# Reviewing a nanobody interface with a YwqK family antitoxin

A tryptophan on a β-strand offers its broad indole ring to the nanobody's CDR1 loop. It belongs to the target, a bacterial YwqK family antitoxin, whose site combines aromatic strand residues with loops rich in histidine, lysine and arginine.

Target: MTAKATRAKPHIQYHKDGSVWAKGQTTGDVPTGYWEWFRKDGTRLRSGFFEDGKQVGEWTTYDRKGRVYKVTKMSPGTV

Starting nanobody: QVQLVESGGGLVQAGGSLRLSCAASGFTAGINFMGWYRQAPGKQRELVAAIDMFGDTKYADFVKGRFTISRGNAKNTVYLQMNSLSVEDTAVYYCATGGDSPRDLDTADYWGQGTQVTVSS

Predicted complex (target, then binder):
Amino acid sequence: MTAKATRAKPHIQYHKDGSVWAKGQTTGDVPTGYWEWFRKDGTRLRSGFFEDGKQVGEWTTYDRKGRVYKVTKMSPGTV
Amino acid sequence: QVQLVESGGGLVQAGGSLRLSCAASGFTAGINFMGWYRQAPGKQRELVAAIDMFGDTKYADFVKGRFTISRGNAKNTVYLQMNSLSVEDTAVYYCATGGDSPRDLDTADYWGQGTQVTVSS
């Protein structure tokens, strides 16, 4: 099987109740680009970026009212 | 298919140590956090320790520095080093993920089968 693994595809992972747990995109089953994580009530829990499966840049954690709770900057020591 | 498998439980004398392991599989993106929880007979299940995808840790007050949670080099593997064990630590220990936060047990999606820790005096 060839070729189709090189294009980024939308990907959604679900909580057991069927609500969205995480969504973003993958290339060859490797997460890439912008990803969002959700609580079961649909509020956003976390967002951030992957590059070739590695967390990069700023990652944001949100409270249940949608306010920024915490920002984590990915450092060289976490690669 | 998401699966969590605990190991490392057993019988130990008070003052002793055990190391628990939790291996998670079936995730495409990383796990936001992994938590260790315990339940003794007749008691409610309670948080022991949690570690998030950035390495930040939380511990229950009763841990008092005796336990250490860490991530392994293998993807989605988490350890709980338990030192200075006492009879009060006797419980089934579970790992879990998928919840909204480590302290909100009602929202956790995926639980392991549990591993028994028994501390004899």

All structures and changes in binding described here are computed predictions, not measurements. Residues are numbered sequentially along each chain, without an antibody numbering scheme.

That tryptophan is target W37. At the start, CDR1 also covers target W21 and W35, CDR2 meets target R46, W59 and K70, and CDR3 lies along target H15, K16, R39 and K40. Each step makes one binder mutation in the working design, the best sequence so far.

## Step 1: D100R

In CDR3, D100 rests against target R39 and hydrogen-bonds to the backbone of target K40. The predicted outcome of D100R is a loss of binding. The variant has no reliable pose, so its contacts cannot be read, though repulsion between arginine and these two basic residues is plausible. D100 stays.

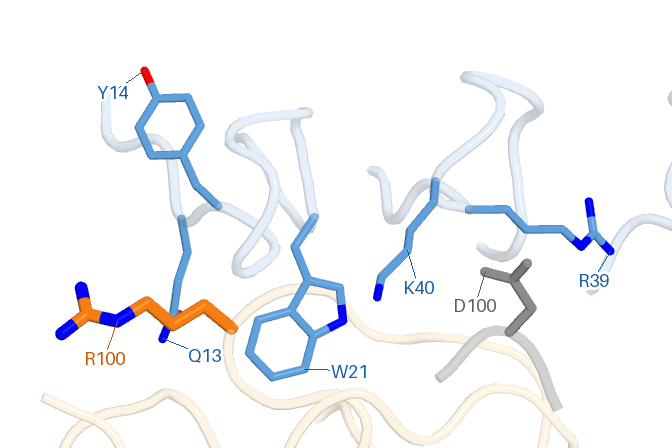
D100R laid onto the earlier pose, with the old side chain gray, the new one orange, and target residues including R39 and K40 blue. Each close-up shows one of several predicted models, with close polar atoms joined by dashes; some don't hold up in repeat predictions, and the text doesn't count them.

## Step 2: D109Y

CDR3 residue D109 sits against target H15 and K16, hydrogen-bonds to H15 and the K16 backbone, and forms a salt bridge with target K40. Under D109Y, modelled binding is worse. Tyrosine only leans on K40, and binder N32 loses its backbone bond to target R46. The ring appears to be a poor exchange for the carboxylate's polar contacts here, and it is dropped.

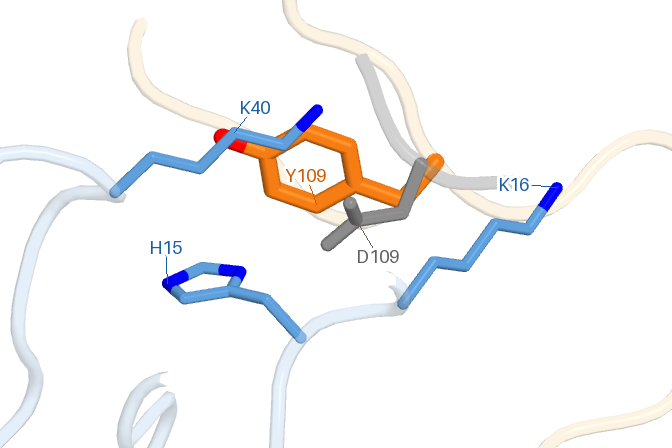
D109Y beside target H15, K16 and K40.

## Step 3: D109W

Tryptophan now replaces the same aspartate, with its links to target H15, K16 and K40. With D109W, the binder is expected to hold the target less firmly. The indole lies against target H15, K16 and W21, but the pose shifts: binder F27 moves from W21 to target H11, which binder T28 releases. The new packing probably cannot repay the lost polar bonds and the disturbed CDR1. The starting sequence remains the working design.

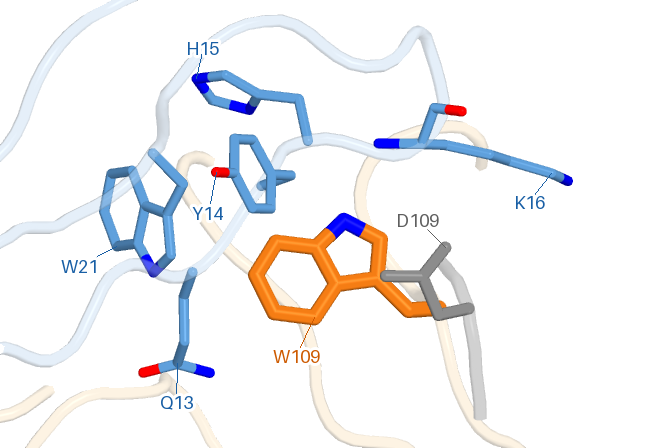
D109W near target H15, K16 and W21, with the old binder laid onto the new pose.

## Step 4: F54L

F54 in CDR2 spreads across target R46, W59, T72 and M74. For the F54L variant, the predicted affinity improves. Leucine keeps only R46 and W59, while binder D52 gains a salt bridge to R46 and binder Y110 loses its bond to the target Y14 backbone. A smaller side chain may give the charged pair room to meet. F54L is carried forward.

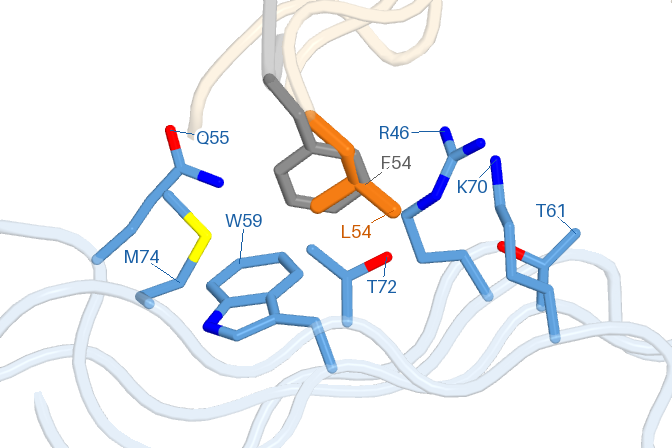
F54L among target R46, W59, T72 and M74.

## Step 5: D109Y

In the design carrying L54, D109 still bonds to target H15, K16 and K40. Once D109Y is in the sequence, computed affinity is about unchanged. Tyrosine merely grazes K16, binder T107 loses its backbone bond to K40, and binder F27 gains contact with target Q13. These contacts do not readily explain why tyrosine is tolerated this time. The working design keeps D109.

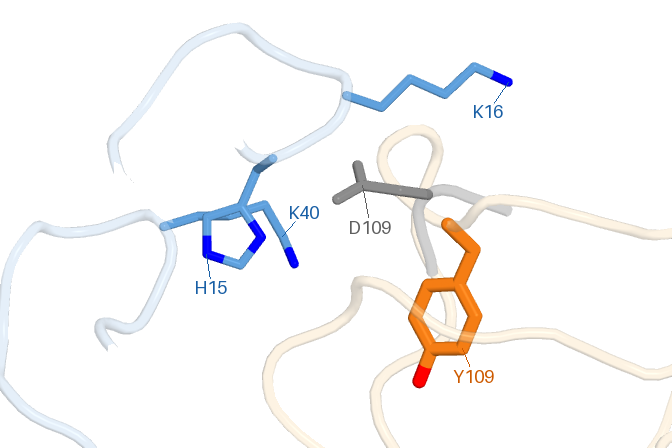
D109Y with target H15, K16 and K40 in view.

## Step 6: G98W

G98 in CDR3 hydrogen-bonds through its backbone to target H15. Relative to the working design, G98W seems to disfavor complex formation in the model. Tryptophan finds no lasting partner, and the H15 bond disappears. Other contacts rearrange, with binder D100 trading its bond to target K40 for a salt bridge to target R39. A side chain here may distort the loop, and glycine is retained.

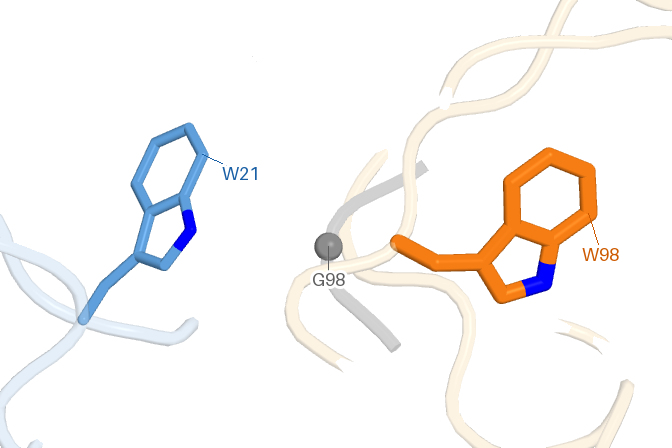
G98W shown with target W21.

## Step 7: N32F

In the working design, CDR1 residue N32 touches target L45 and bonds through its backbone to target R46. The computed outcome of N32F is a loss of binding. Phenylalanine reaches target W37 but gives up both earlier contacts, suggesting that the ring is too bulky to let the loop sit close. It is not adopted.

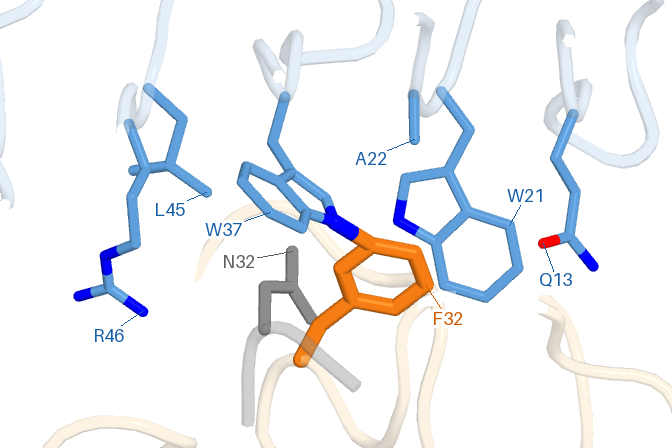
N32F near target W21, W37, L45 and R46.

## Step 8: D109S

Serine puts a small, neutral group where D109 engages target H15, K16 and K40. Under D109S, predicted binding is worse. Serine only brushes those residues, although binder T97 gains contact with target W21 and binder Y110 regains its bond to target Y14. Polarity alone seems insufficient without aspartate's reach and charge, so D109 stays.

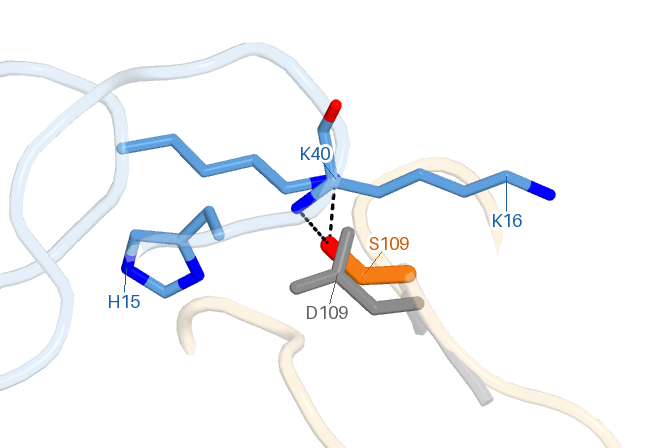
D109S alongside target H15, K16 and K40.

## Step 9: I31F

I31 in CDR1 makes only glancing contact with target W21. With I31F, the binder is predicted to hold the target more firmly. Phenylalanine has no stable target contact of its own, but binder A29 now meets target P31. The benefit may come indirectly through the shape of CDR1, though the contacts leave this uncertain. I31F joins F54L in the working design.

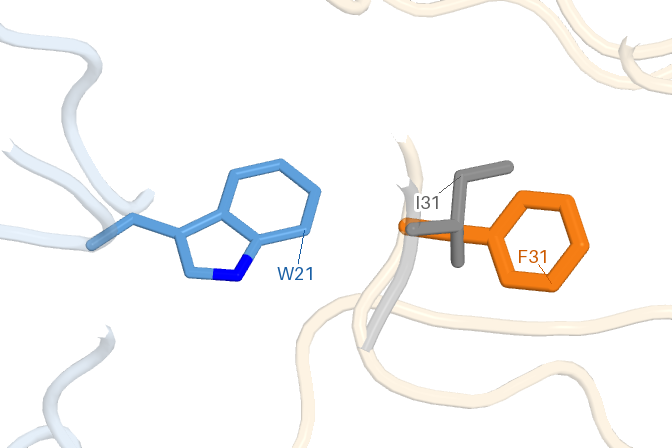
I31F shown with target W21.

## Step 10: N32P

Now next to binder F31, N32 still touches target L45 and makes its backbone bond to target R46. For the N32P variant, modelled affinity improves. Proline preserves both contacts and adds packing against target W21 and W37, while F31 also settles onto W21. Its compact ring probably fills this nonpolar patch and steadies the loop, leaving its carbonyl free to accept a hydrogen bond. N32P is carried forward.

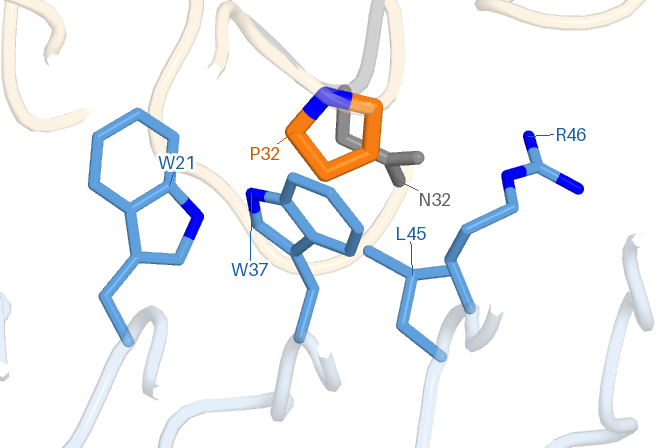
N32P among target W21, W37, L45 and R46.

## Step 11: R103G

R103 in CDR3 has no persistent contact with the target. Once R103G is in the sequence, expected affinity is lower. Glycine makes no lasting contact either, yet binder F31 leaves target W21 and the backbone of binder D109 loses its bond to target K16. Added flexibility may unsettle the loop and its neighbors. R103 is kept.

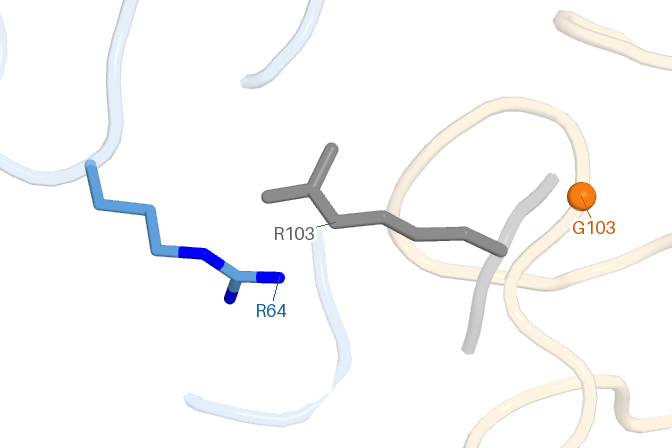
R103G shown with target R64.

## Step 12: M53L

M53 in CDR2 lies against target W37, Q55 and W59, with a backbone hydrogen bond to Q55. Relative to the working design, M53L is predicted to strongly disfavor complex formation. Leucine retains W37 and the backbone bond but no longer packs against Q55 or W59. Methionine's longer, unbranched chain probably spans the two tryptophans in a way leucine cannot. M53 stays.

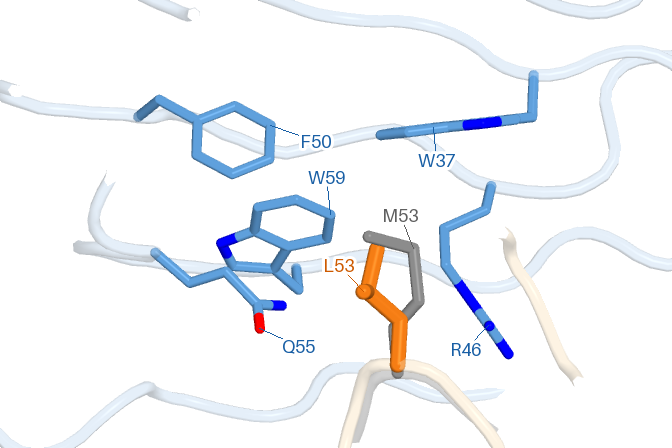
M53L among target W37, Q55 and W59.

## Step 13: D109Y

With F31 and P32 also in the binder, D109 maintains its network with target H15, K16 and K40. The predicted outcome of D109Y is a large loss of binding. Tyrosine contacts target H15, D17 and K40 and hydrogen-bonds to D17, but the salt bridge and original hydrogen bonds are gone. The cost of removing them appears to depend on the rest of the binder, so one neutral result is a poor guide. D109 remains.

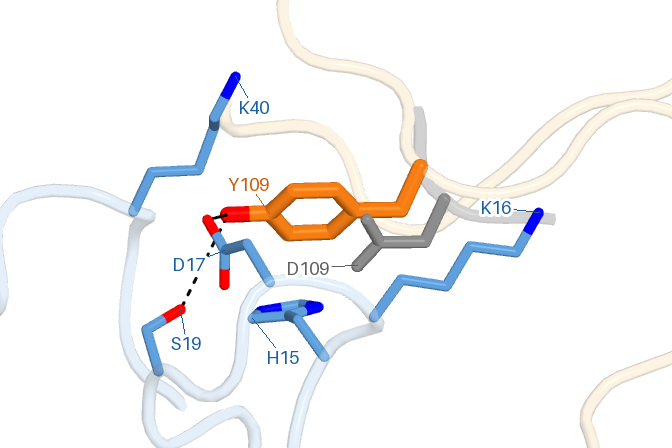
D109Y near target H15, K16, D17 and K40.

## Step 14: G98L

Leucine adds a branched side chain at G98, whose backbone bonds to target H15. Under G98L, computed binding is far worse. Leucine loses that bond and finds no steady replacement. Binder D100 and T107 lose their bonds to target K40, and binder D104 its salt bridge to target R64. New links from D100 to target R39 and binder A108 to K40 suggest a rearranged CDR3 that fits less well. Glycine is kept.

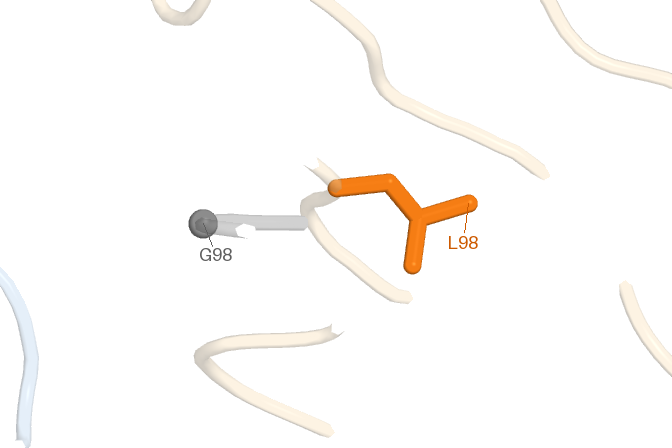
G98L, with the old binder laid onto the new pose and no target residue close enough to draw.

## Step 15: D100G

This mutation removes the side chain of D100, which meets target R39 and the K40 backbone. With D100G, the modelled binder holds the target less firmly. Glycine just skims target R39 and L45. Binder G98 loses its bond to target H15, binder D109 its bond to the target K16 backbone, and binder F31 its contact with target W21. Aspartate, which stays, probably helps anchor the wider loop.

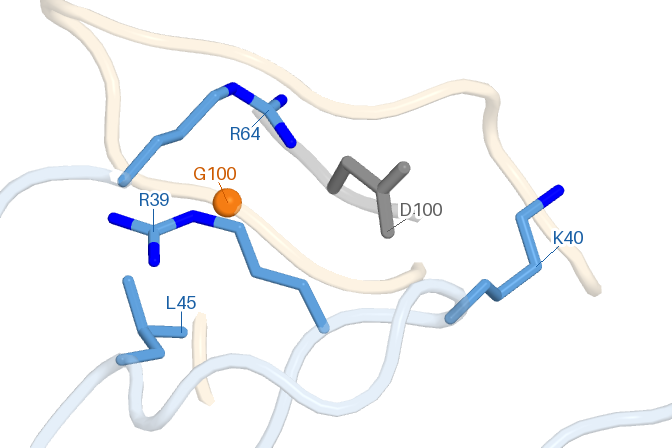
D100G near target R39, K40 and L45.

## Step 16: L105P

L105 in CDR3 makes no consistent target contact. For the L105P variant, predicted affinity holds roughly steady. Proline likewise finds no partner, and the loop apparently tolerates its restricted backbone. The working design retains leucine.

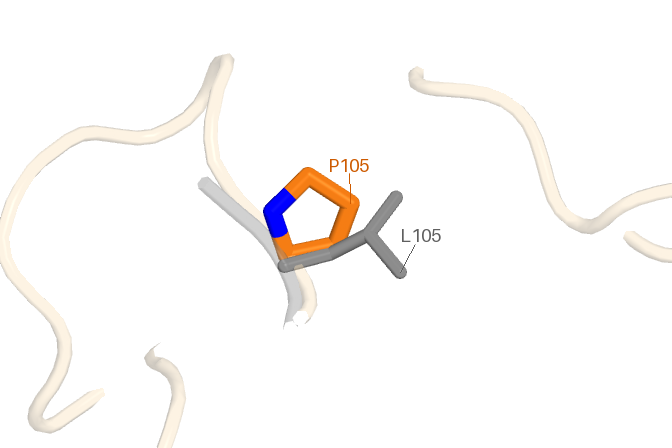
L105P, with no target residue near enough to be shown.

## Step 17: R103N

Asparagine replaces R103, which still lacks a stable partner on the target. Once R103N is in the sequence, computed affinity is essentially unchanged. Asparagine makes no steady contact either. Since the charge seems dispensable, the earlier glycine penalty more likely reflects backbone freedom. R103 stays in place.

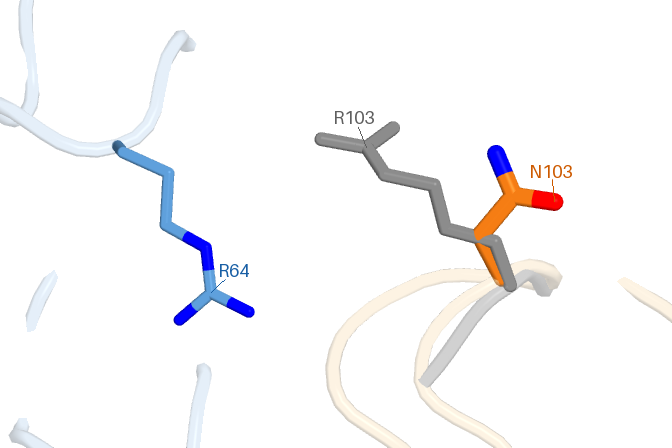
R103N shown with target R64.

## Step 18: L54V

L54 now rests on target R46, W59 and T72. Relative to the working design, L54V seems to leave modelled complex formation about the same. Valine touches target W59, T72 and M74, while binder P32 loses its backbone bond to R46. Either aliphatic side chain appears to suit this surface, and leucine is retained.

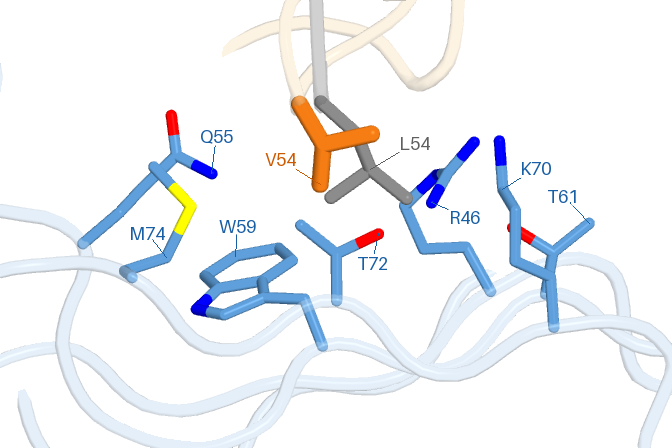
L54V among target R46, W59, T72 and M74.

## Step 19: G98S

Serine adds a small polar side chain at G98, the backbone partner of target H15. The predicted outcome of G98S is a large loss of binding. Serine holds no steady contact, and CDR1 loosens: binder T28 leaves target W35, and binder A29 leaves target P31 and W37. New contacts with target R39, K40 and M74 do not compensate. Because serine, leucine and tryptophan all lose the H15 bond, the position may need a backbone geometry that favors glycine. G98 stays.

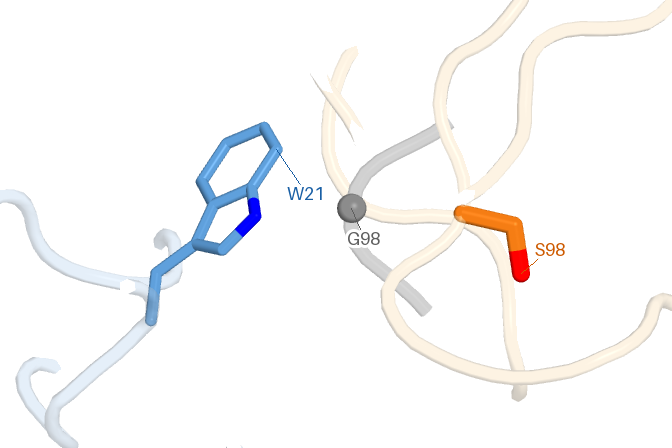
G98S shown with target W21.

## The resulting design: I31F+N32P+F54L

The best design overall carries I31F+N32P+F54L. It is predicted to bind far better than the starting nanobody, and its interface is modelled with confidence.

Final sequence: QVQLVESGGGLVQAGGSLRLSCAASGFTAGFPFMGWYRQAPGKQRELVAAIDMLGDTKYADFVKGRFTISRGNAKNTVYLQMNSLSVEDTAVYYCATGGDSPRDLDTADYWGQGTQVTVSS

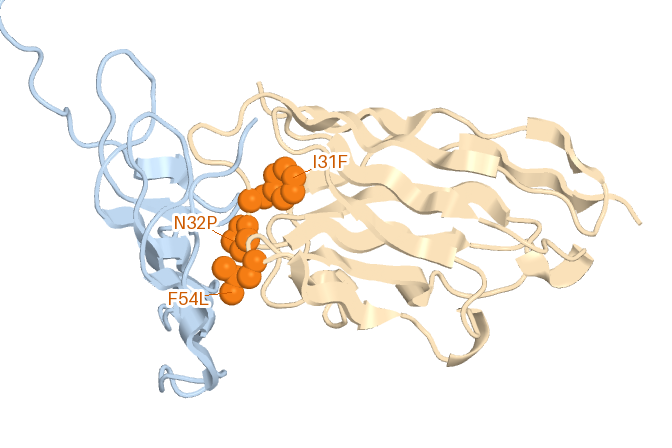
The whole final complex, with the target pale blue, the binder pale orange, and the side chains of I31F+N32P+F54L as orange spheres.

## What this target wants from a binder

Over the target's tryptophans, the predictions favor nonpolar side chains of well-matched shape. Proline suits binder position 32, against target W21, W37 and L45, and is tested only alongside the favored phenylalanine at 31. Binder position 53 prefers methionine's reach between target W37 and W59, while 54 does well with leucine or valine. Phenylalanine at 32 or 54 and leucine at 53 fare worse.

Along the target's basic loops, the predictions favor aspartate at binder positions 100 and 109, facing target R39 and K40 and target H15, K16 and K40 respectively. They also favor glycine at binder position 98, whose backbone meets H15. Binder positions 103 and 105 allow some variation, though glycine at 103 is disfavored. Above all, the predictions argue against adding a side chain at 98, shortening the reach of 53, or giving up either aspartate.